# Fitting a minibinder to a Brevibacillus hydrolase

A phenylalanine in a loop, its ring within reach of two binder helices, marks this site on a CocE/NonD family hydrolase from Brevibacillus. Every structure and binding outcome here is computed, and none is measured.

Target sequence: MPFRLTDVLPQWTQPKSAGDGALTLAAPGNEPADAYLFDPLDAAPYLLDLSENENSVPENYREVEKRPDVLVYTSEPLQEDVAIAGEISAVLYAASSARDTDWLVRLSDVDEEGNSIRLSDGIICARYRHSFAEPKLLEPGQIERYEIRMGKIANVFEKGHRIRVCVTSGAENFSFPNPNTGTDLATETETVVARQHIYHDEQHPSHIRLPLLPKNR

Starting 92-residue minibinder: MKVELIEEGDDYLLILKTKNVEFSARIPKEDYKDDKEELKEVLKIMGVGDISDEDLKEISEDPEEAAKEIFQRILHVLRIYRFQKYGFFRRR

In silico complex, binder last:
Amino acid sequence: MPFRLTDVLPQWTQPKSAGDGALTLAAPGNEPADAYLFDPLDAAPYLLDLSENENSVPENYREVEKRPDVLVYTSEPLQEDVAIAGEISAVLYAASSARDTDWLVRLSDVDEEGNSIRLSDGIICARYRHSFAEPKLLEPGQIERYEIRMGKIANVFEKGHRIRVCVTSGAENFSFPNPNTGTDLATETETVVARQHIYHDEQHPSHIRLPLLPKNR
Amino acid sequence: MKVELIEEGDDYLLILKTKNVEFSARIPKEDYKDDKEELKEVLKIMGVGDISDEDLKEISEDPEEAAKEIFQRILHVLRIYRFQKYGFFRRR
Repeated sequence: MPFRLTDVLPQWTQPKSAGDGALTLAAPGNEPADAYLFDPLDAAPYLLDLSENENSVPENYREVEKRPDVLVYTSEPLQEDVAIAGEISAVLYAASSARDTDWLVRLSDVDEEGNSIRLSDGIICARYRHSFAEPKLLEPGQIERYEIRMGKIANVFEKGHRIRVCVTSGAENFSFPNPNTGTDLATETETVVARQHIYHDEQHPSHIRLPLLPKNR
Repeated sequence: MKVELIEEGDDYLLILKTKNVEFSARIPKEDYKDDKEELKEVLKIMGVGDISDEDLKEISEDPEEAAKEIFQRILHVLRIYRFQKYGFFRRR
């Protein structure tokens, strides 16, 4: 039987703190964008075992999520177990002050003690957003729509846990930070700090697609 | 500086050659759905053949270390390509 996806849209649920967002099934209203600065020289880490296969492990991102360059969108505590199985993807509406940058979306399972256990993530390099054969630099400040594949997983979010989505531009230890210049490989000797904006309003409904399993379990 | 992608059994062999050194890495074909021609186009777009001696010096005064850095950057772009196009990979 085909599994139906439910959209989960990021939005603010608390007053004023940057990077303190909510994850909800409700349609977005007229909401301001969230912003962060991505400095390639101070990139958010990617927690992985760098032994022989470069496999990511279920790591606790609680400390990484305290960074001002990591946006965090968290659901209310779940009222029942939520099971997912299949492909995860994100739709991200974002703008950058730079001509090129990276976007990373992470899905985590947050337990009742606040440990944020990574389930999966996806990354997209903006200049390759349409094609690797025909890269296109960004226009600074222009909102782009990204479809980001996040792989296939299976997980049960237990009752009382929270579903968390993080957005960032750094993945130190997994990839070199994007210098944000839009220059070619060989000419990258400088970096620029990028001002990133993530949109979650009616016209720009950023969300994650979760493959929910039937509720009768 | 020259980059080659050679088929070898179930793998591609990525080779970077300079005047002095050669680096190679083994890339499972399955990770890239056997699409050799797209990978070759991605490598061409990265512009490795256009890298000047002056560009290399800005990376490192040691030519071998500069070439190693370029090779690592190529591997990272190919990793981004794989994950961006296919999402979470599962070779296990």

That ring is target Phe132. The binder's third helix runs past it and also meets target Ile123, Phe174, Phe176 and Leu185. Each round mutates the template, meaning the best binder so far, and is judged against it.

## The third helix and surrounding loops

Round 1. Binder Ile70 rests on target Leu185 and binder Val77 grazes target Tyr128, while binder Tyr86 and Arg91 lack steady partners. What follows from p.Ile70Val, p.Val77Asn, p.Tyr86Arg and p.Arg91Lys?

Prediction: The set is strongly deleterious, and the binder cannot be placed reliably. Lost hydrophobic surface on the third helix may contribute, but no mutation is isolated.

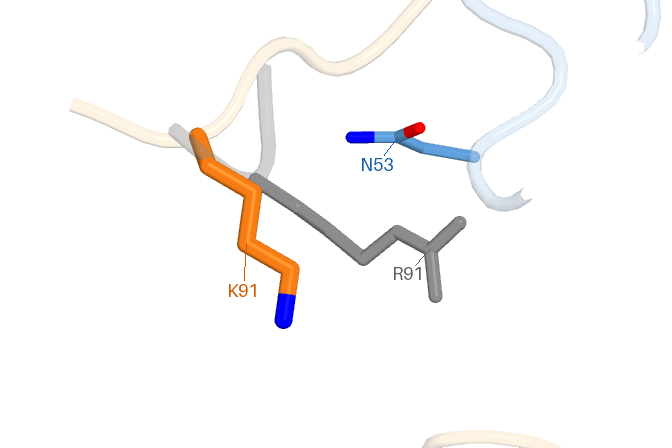
The p.Arg91Lys variant is overlaid on the earlier pose near target Asn53, with the old side chain gray, the new orange and the target blue. In every panel, a dashed line is a polar contact in that particular model; the text goes by what most predictions agree on, which may be fewer bonds.

Round 2. Binder Ile51, in a loop, leans on target Ala186. How does p.Ile51Val fare?

Prediction: It is neutral, and the template stays. Valine only brushes target Thr187, and binder Ile70 leaves target Leu185, suggesting some tolerance at this edge.

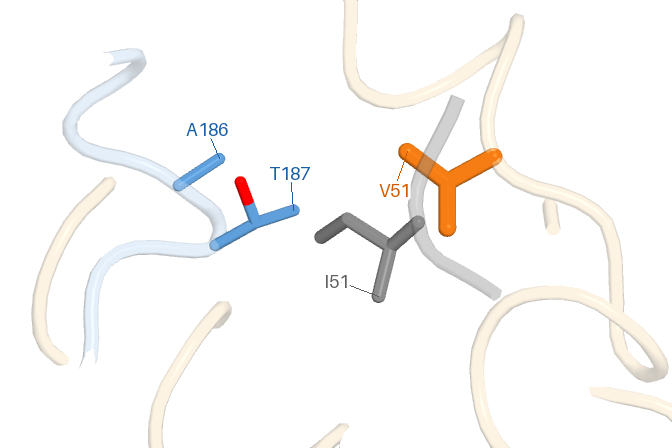
Target Ala186 and Thr187 appear with p.Ile51Val.

Round 3. Binder Ile45, Tyr81 and Gln84 all touch target Phe132, and the glutamine also hydrogen-bonds to the backbone of target Cys125 and Tyr128. What do p.Ile45Ala, p.Tyr81Glu and p.Gln84Leu do?

Prediction: Together they are strongly deleterious, leaving no dependable pose. Reduced packing and lost hydrogen bonds are both plausible causes.

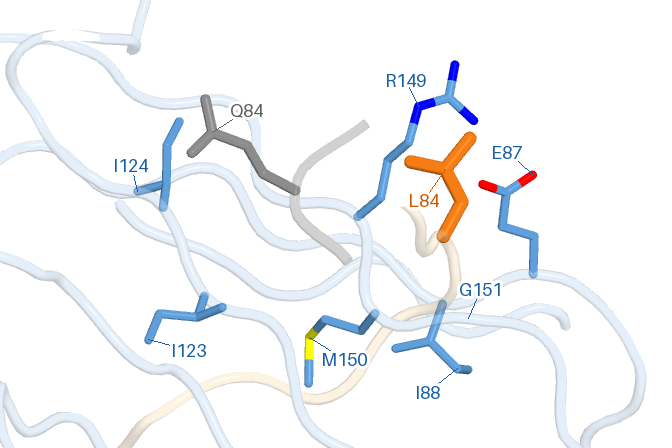
The p.Gln84Leu variant is overlaid on the earlier pose near target Ile123, Ile124 and Arg149.

## The first helix and the tail

Round 4. Binder Val42, in the first helix, has no steady contact, and binder Phe88, in the tail, skims target Arg118 and Ser120. What about p.Val42Ile with p.Phe88Ser?

Prediction: The pair is beneficial and enters the template. Isoleucine reaches target Phe132, while serine hydrogen-bonds to target Arg118 and Asp121. Either the longer hydrophobic side chain or the better polar match could explain the gain.

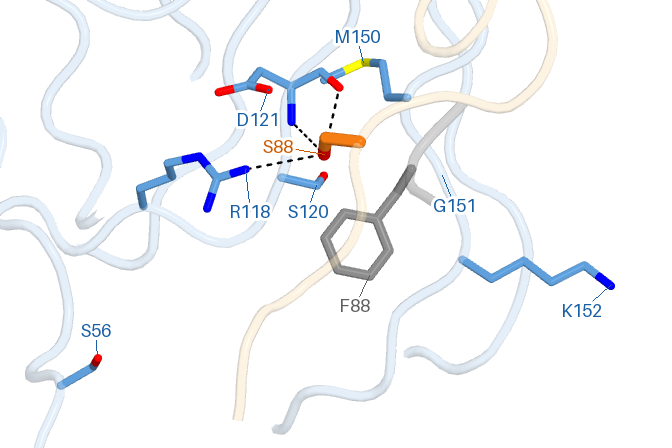
Target Arg118, Ser120 and Asp121 are drawn around p.Phe88Ser.

Round 5. Binder Ile51 contacts target Ala186, while binder Glu69 and Phe89 graze target Phe176 and Arg118, respectively. What comes of p.Ile51Thr, p.Glu69Gln and p.Phe89Leu?

Prediction: The result is neutral, so none is kept. All three new residues lack steady contacts, but binder Ile59 meets target Thr187, perhaps compensating.

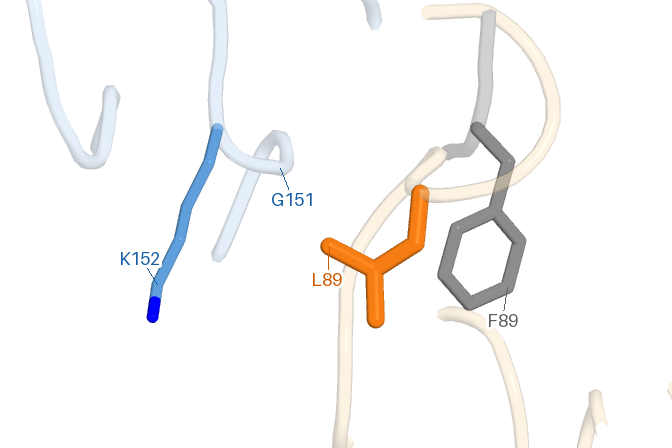
The close-up shows p.Phe89Leu with target Gly151 and Lys152.

## Along the third helix

Round 6. Binder Arg79 lies against target Phe174 and hydrogen-bonds to its backbone. What is the effect of p.Arg79Gln?

Prediction: This mutation is beneficial and is carried forward. Glutamine keeps the backbone bond and adds packing and a hydrogen bond with target Ser175, so a shorter, uncharged amide may suit this loop. Elsewhere, binder Arg73 loses its bonds to the target backbone and approaches target Arg127.

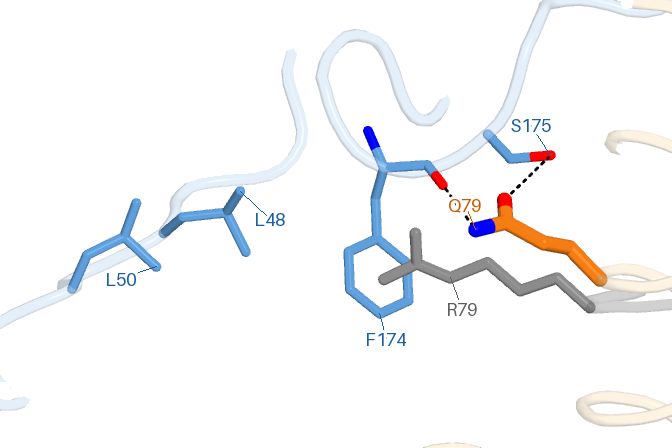
Target Phe174 and Ser175 are shown beside p.Arg79Gln.

Round 7. Binder Arg73 touches target Leu185 and sits near the like charge of target Arg127. How does p.Arg73Glu compare?

Prediction: It is deleterious, and arginine stays. Glutamate forms a salt bridge with target Arg127, but binder Gln79 loses its contacts with target Ser175. That loss, or the nearby negative charge of target Glu188, may outweigh the new pairing.

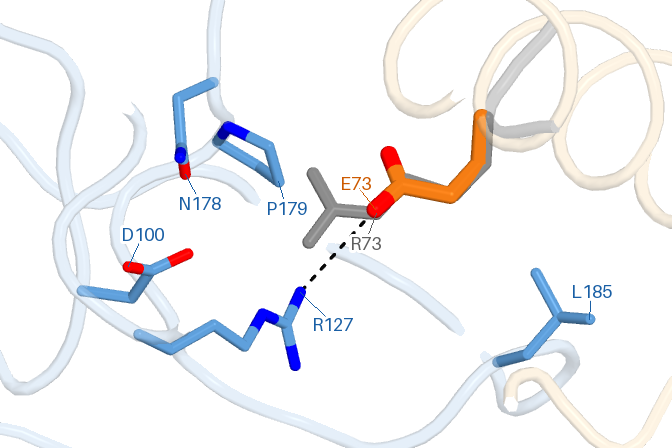
The view shows p.Arg73Glu with target Arg127 and Leu185.

Round 8. Binder Ile45 touches target Ala133, binder Ala66 has no steady partner, and binder Phe83 covers target Ile123 and Phe174. What results from p.Ile45Val, p.Ala66Arg and p.Phe83Ile?

Prediction: The trio is beneficial and becomes the template. In a shifted pose, valine meets target Ala133 and Pro135, arginine hydrogen-bonds to the backbone of target Thr187, and isoleucine retains both of the ring's partners. Binder Gly87 also gains a backbone bond with target Gly151. The overall fit may be better, though no single mutation can be credited.

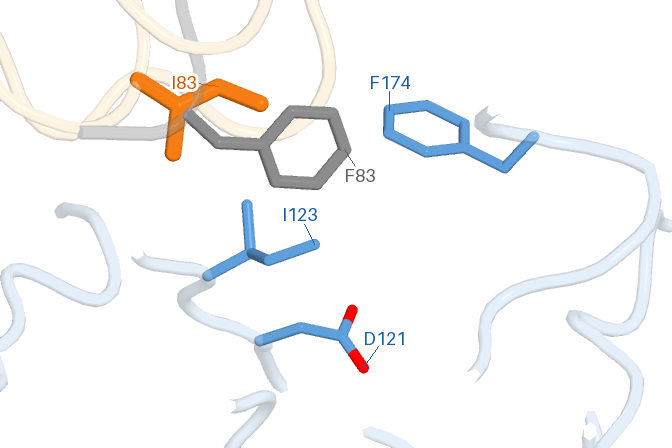
Target Asp121, Ile123 and Phe174 accompany p.Phe83Ile.

## Where the third helix meets the tail

Round 9. Binder Ile42 touches target Phe132, and binder Gln84 bonds to the target backbone. Binder Ile83 and Phe89 both contact target Ile123 and Phe174. What happens with p.Ile42Thr, p.Ile83Leu, p.Gln84Arg and p.Phe89Leu?

Prediction: The combination is strongly deleterious. The binder adopts a different pose, with threonine and arginine disengaged and both leucines against target Phe176. Losing the glutamine's bonds may contribute to the displacement.

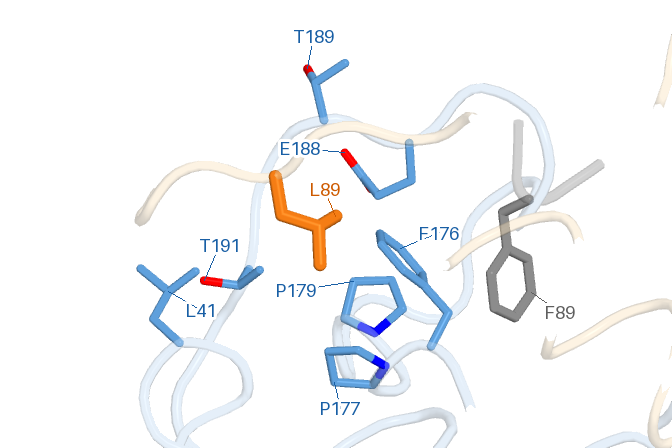
With the old binder overlaid on the new pose, p.Phe89Leu appears near target Phe176, Pro179 and Thr189.

Round 10. Binder Val45 meets target Ala133 and Pro135, binder Gln84 and Gly87 bond to the target backbone, and binder Phe89 nestles against target Tyr46 and Ile123. How do p.Val45Phe, p.Gln84Asn, p.Gly87Thr and p.Phe89Leu fare?

Prediction: They are strongly deleterious, and no trustworthy pose emerges. Asparagine retains the amide but may be too short to place it, although the other mutations could also be responsible.

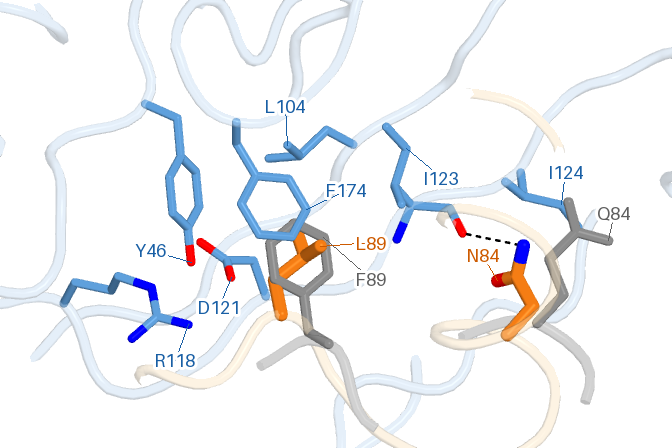
Target Tyr46, Ile123, Ile124 and Phe174 are drawn with p.Gln84Asn and p.Phe89Leu.

Round 11. Binder Gln84 lies against target Ile124 and Phe132 while bonding to the backbone of target Cys125 and Tyr128. What does p.Gln84Leu do alone?

Prediction: It is strongly deleterious, and the binder's placement becomes uncertain. Leucine has similar bulk, but its side chain cannot hydrogen-bond. The site probably requires an amide at glutamine's reach, consistent with rounds 3, 9 and 10. The round 8 template stands.

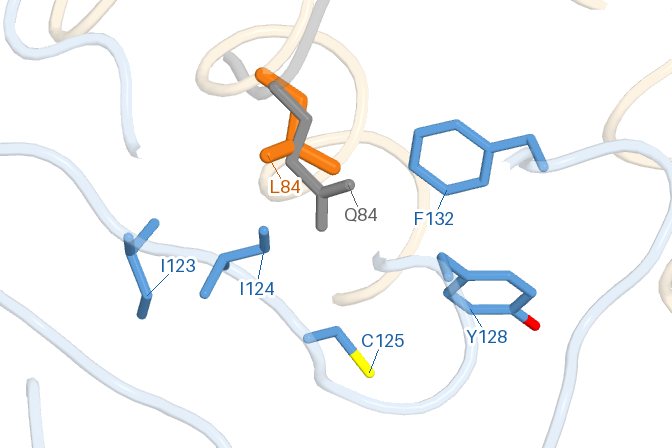
Target Ile124, Cys125, Tyr128 and Phe132 surround p.Gln84Leu.

## Around the target's aromatic loops

Round 12. Binder Ile42 touches target Phe132, and binder Ile51 grazes target Thr187. Binder Arg73 and His76 hydrogen-bond to the backbone of target Leu185 and Phe176, respectively. What follows from p.Ile42Leu, p.Ile51Val, p.Arg73Lys and p.His76Asn?

Prediction: The set is beneficial, and all four are kept. Leucine adds contact with target Tyr128, valine meets target Ala186, lysine forms a salt bridge with target Glu188, and asparagine preserves histidine's contacts. A preference for positive charge at binder position 73 would fit round 7, but lysine's share is unknown.

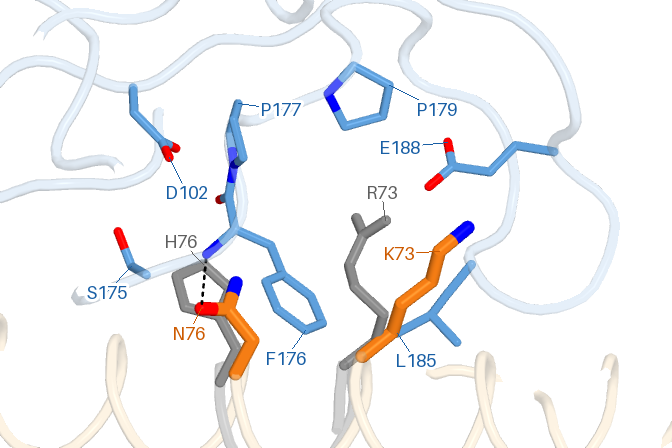
The view shows p.Arg73Lys and p.His76Asn with target Ser175, Phe176, Leu185 and Glu188.

Round 13. Binder Val51, Val77 and Tyr81 touch target Ala186, Tyr128 and Phe132, respectively, while binder Phe89 now only brushes target Tyr46 and Arg118. What of p.Val51Ile, p.Val77Phe, p.Tyr81Ile and p.Phe89Leu?

Prediction: The outcome is strongly deleterious. The new phenylalanine contacts target Leu185 and Ala186 instead of Tyr128, and binder Arg66 changes backbone partners. All four new residues find packing, so contacts do not readily explain the drop.

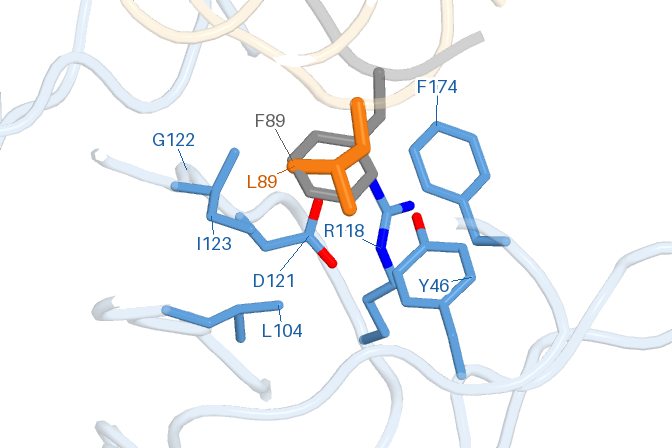
Target Tyr46, Asp121, Ile123 and Phe174 frame p.Phe89Leu.

Round 14. Binder Val45 meets target Ala133 and Pro135, binder Asn76 contacts target Ser175 and Phe176, and binder Arg90 has no steady partner. How do p.Val45Tyr, p.Asn76Gln and p.Arg90Val compare?

Prediction: These are strongly deleterious. Glutamine keeps asparagine's contacts and the new valine reaches target Ser120, but tyrosine misses target Pro135. Binder Leu42 also leaves target Tyr128, and binder Gln79 loses its bond to target Phe174. The larger side chains may disturb the seating of the helices.

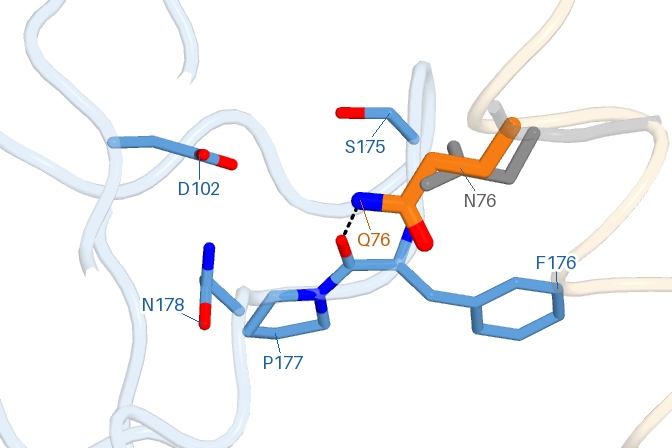
Target Ser175, Phe176 and Pro177 appear with p.Asn76Gln.

## The first helix and the interface edges

Round 15. Binder Val45 sits on target Ala133 and Pro135, and binder Val48 on target Leu185. Binder Gly87 and Phe89 make only glancing contacts. What do p.Val45Ile, p.Val48Tyr, p.Gly87Leu and p.Phe89Asn produce?

Prediction: The effect is strongly deleterious, with no reliable pose, so the round 12 template remains. Earlier templates accommodate binder Ile45, which points tentatively to the other mutations, perhaps through added bulk or lost glycine flexibility.

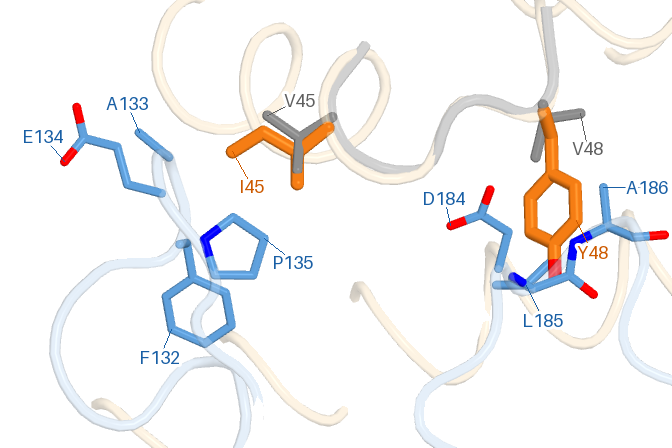
Overlaid on the earlier pose, p.Val45Ile and p.Val48Tyr appear with target Ala133, Pro135 and Leu185.

Round 16. In the binder's first helix, Lys36 lacks a steady contact, Glu41 grazes target Ala133, and Met46 rests on target Leu185. What results from p.Lys36Tyr, p.Glu41Arg and p.Met46Leu?

Prediction: The three are beneficial together and join the template. Their contacts are unchanged and binder Leu42 loses target Tyr128, so the contacts leave this gain unexplained.

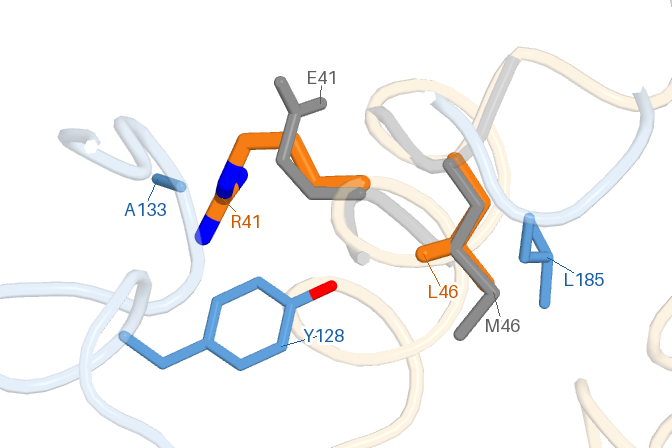
Target Tyr128, Ala133 and Leu185 are shown with p.Met46Leu and p.Glu41Arg.

## The whole interface

The best design is that of round 16, which also carries the mutations of rounds 4, 6, 8 and 12. It is predicted to be far better than the start, with a confidently modelled interface.

Final sequence: MKVELIEEGDDYLLILKTKNVEFSARIPKEDYKDDYEELKRLLKVLGVGDVSDEDLKEISEDPEERAKEIFQKILNVLQIYRIQKYGSFRRR

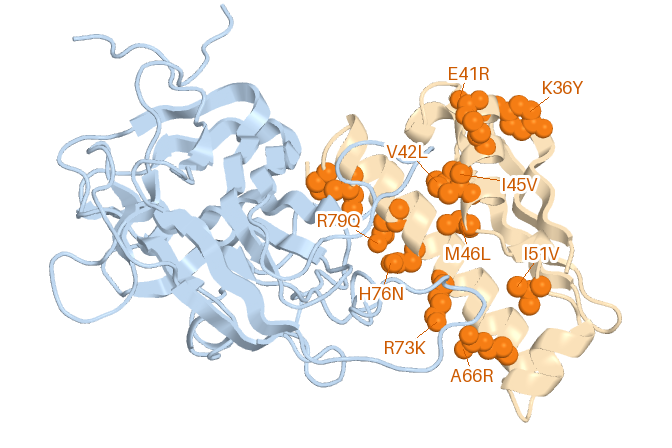
The final complex shows the target in pale blue and the binder in pale orange, with side chains that differ from the start as orange spheres.

The predictions most clearly favor glutamine at binder position 84, bonding to the backbone of target Cys125 and Tyr128. Around it they favor hydrophobic packing: binder Leu42 and Tyr81 on target Phe132, binder Val77 on target Tyr128, binder Ile80 and Ile83 on target Ile123 and Phe174, and a compact binder Val45 against target Ala133 and Pro135.

Further along, they favor amides at binder positions 76 and 79, bonding to the backbone of target Phe176 and Phe174. The best model also pairs binder Lys73 with target Glu188, bonds binder Arg66 to the neighboring backbone, and covers target Leu185 and Ala186 with aliphatic side chains.

The predictions argue against replacing binder Gln84 or placing glutamate at binder position 73. Aromatic residues at binder positions 45, 48 and 77, and replacements for binder Gly87, also look unfavorable, though that evidence comes only from combined mutations.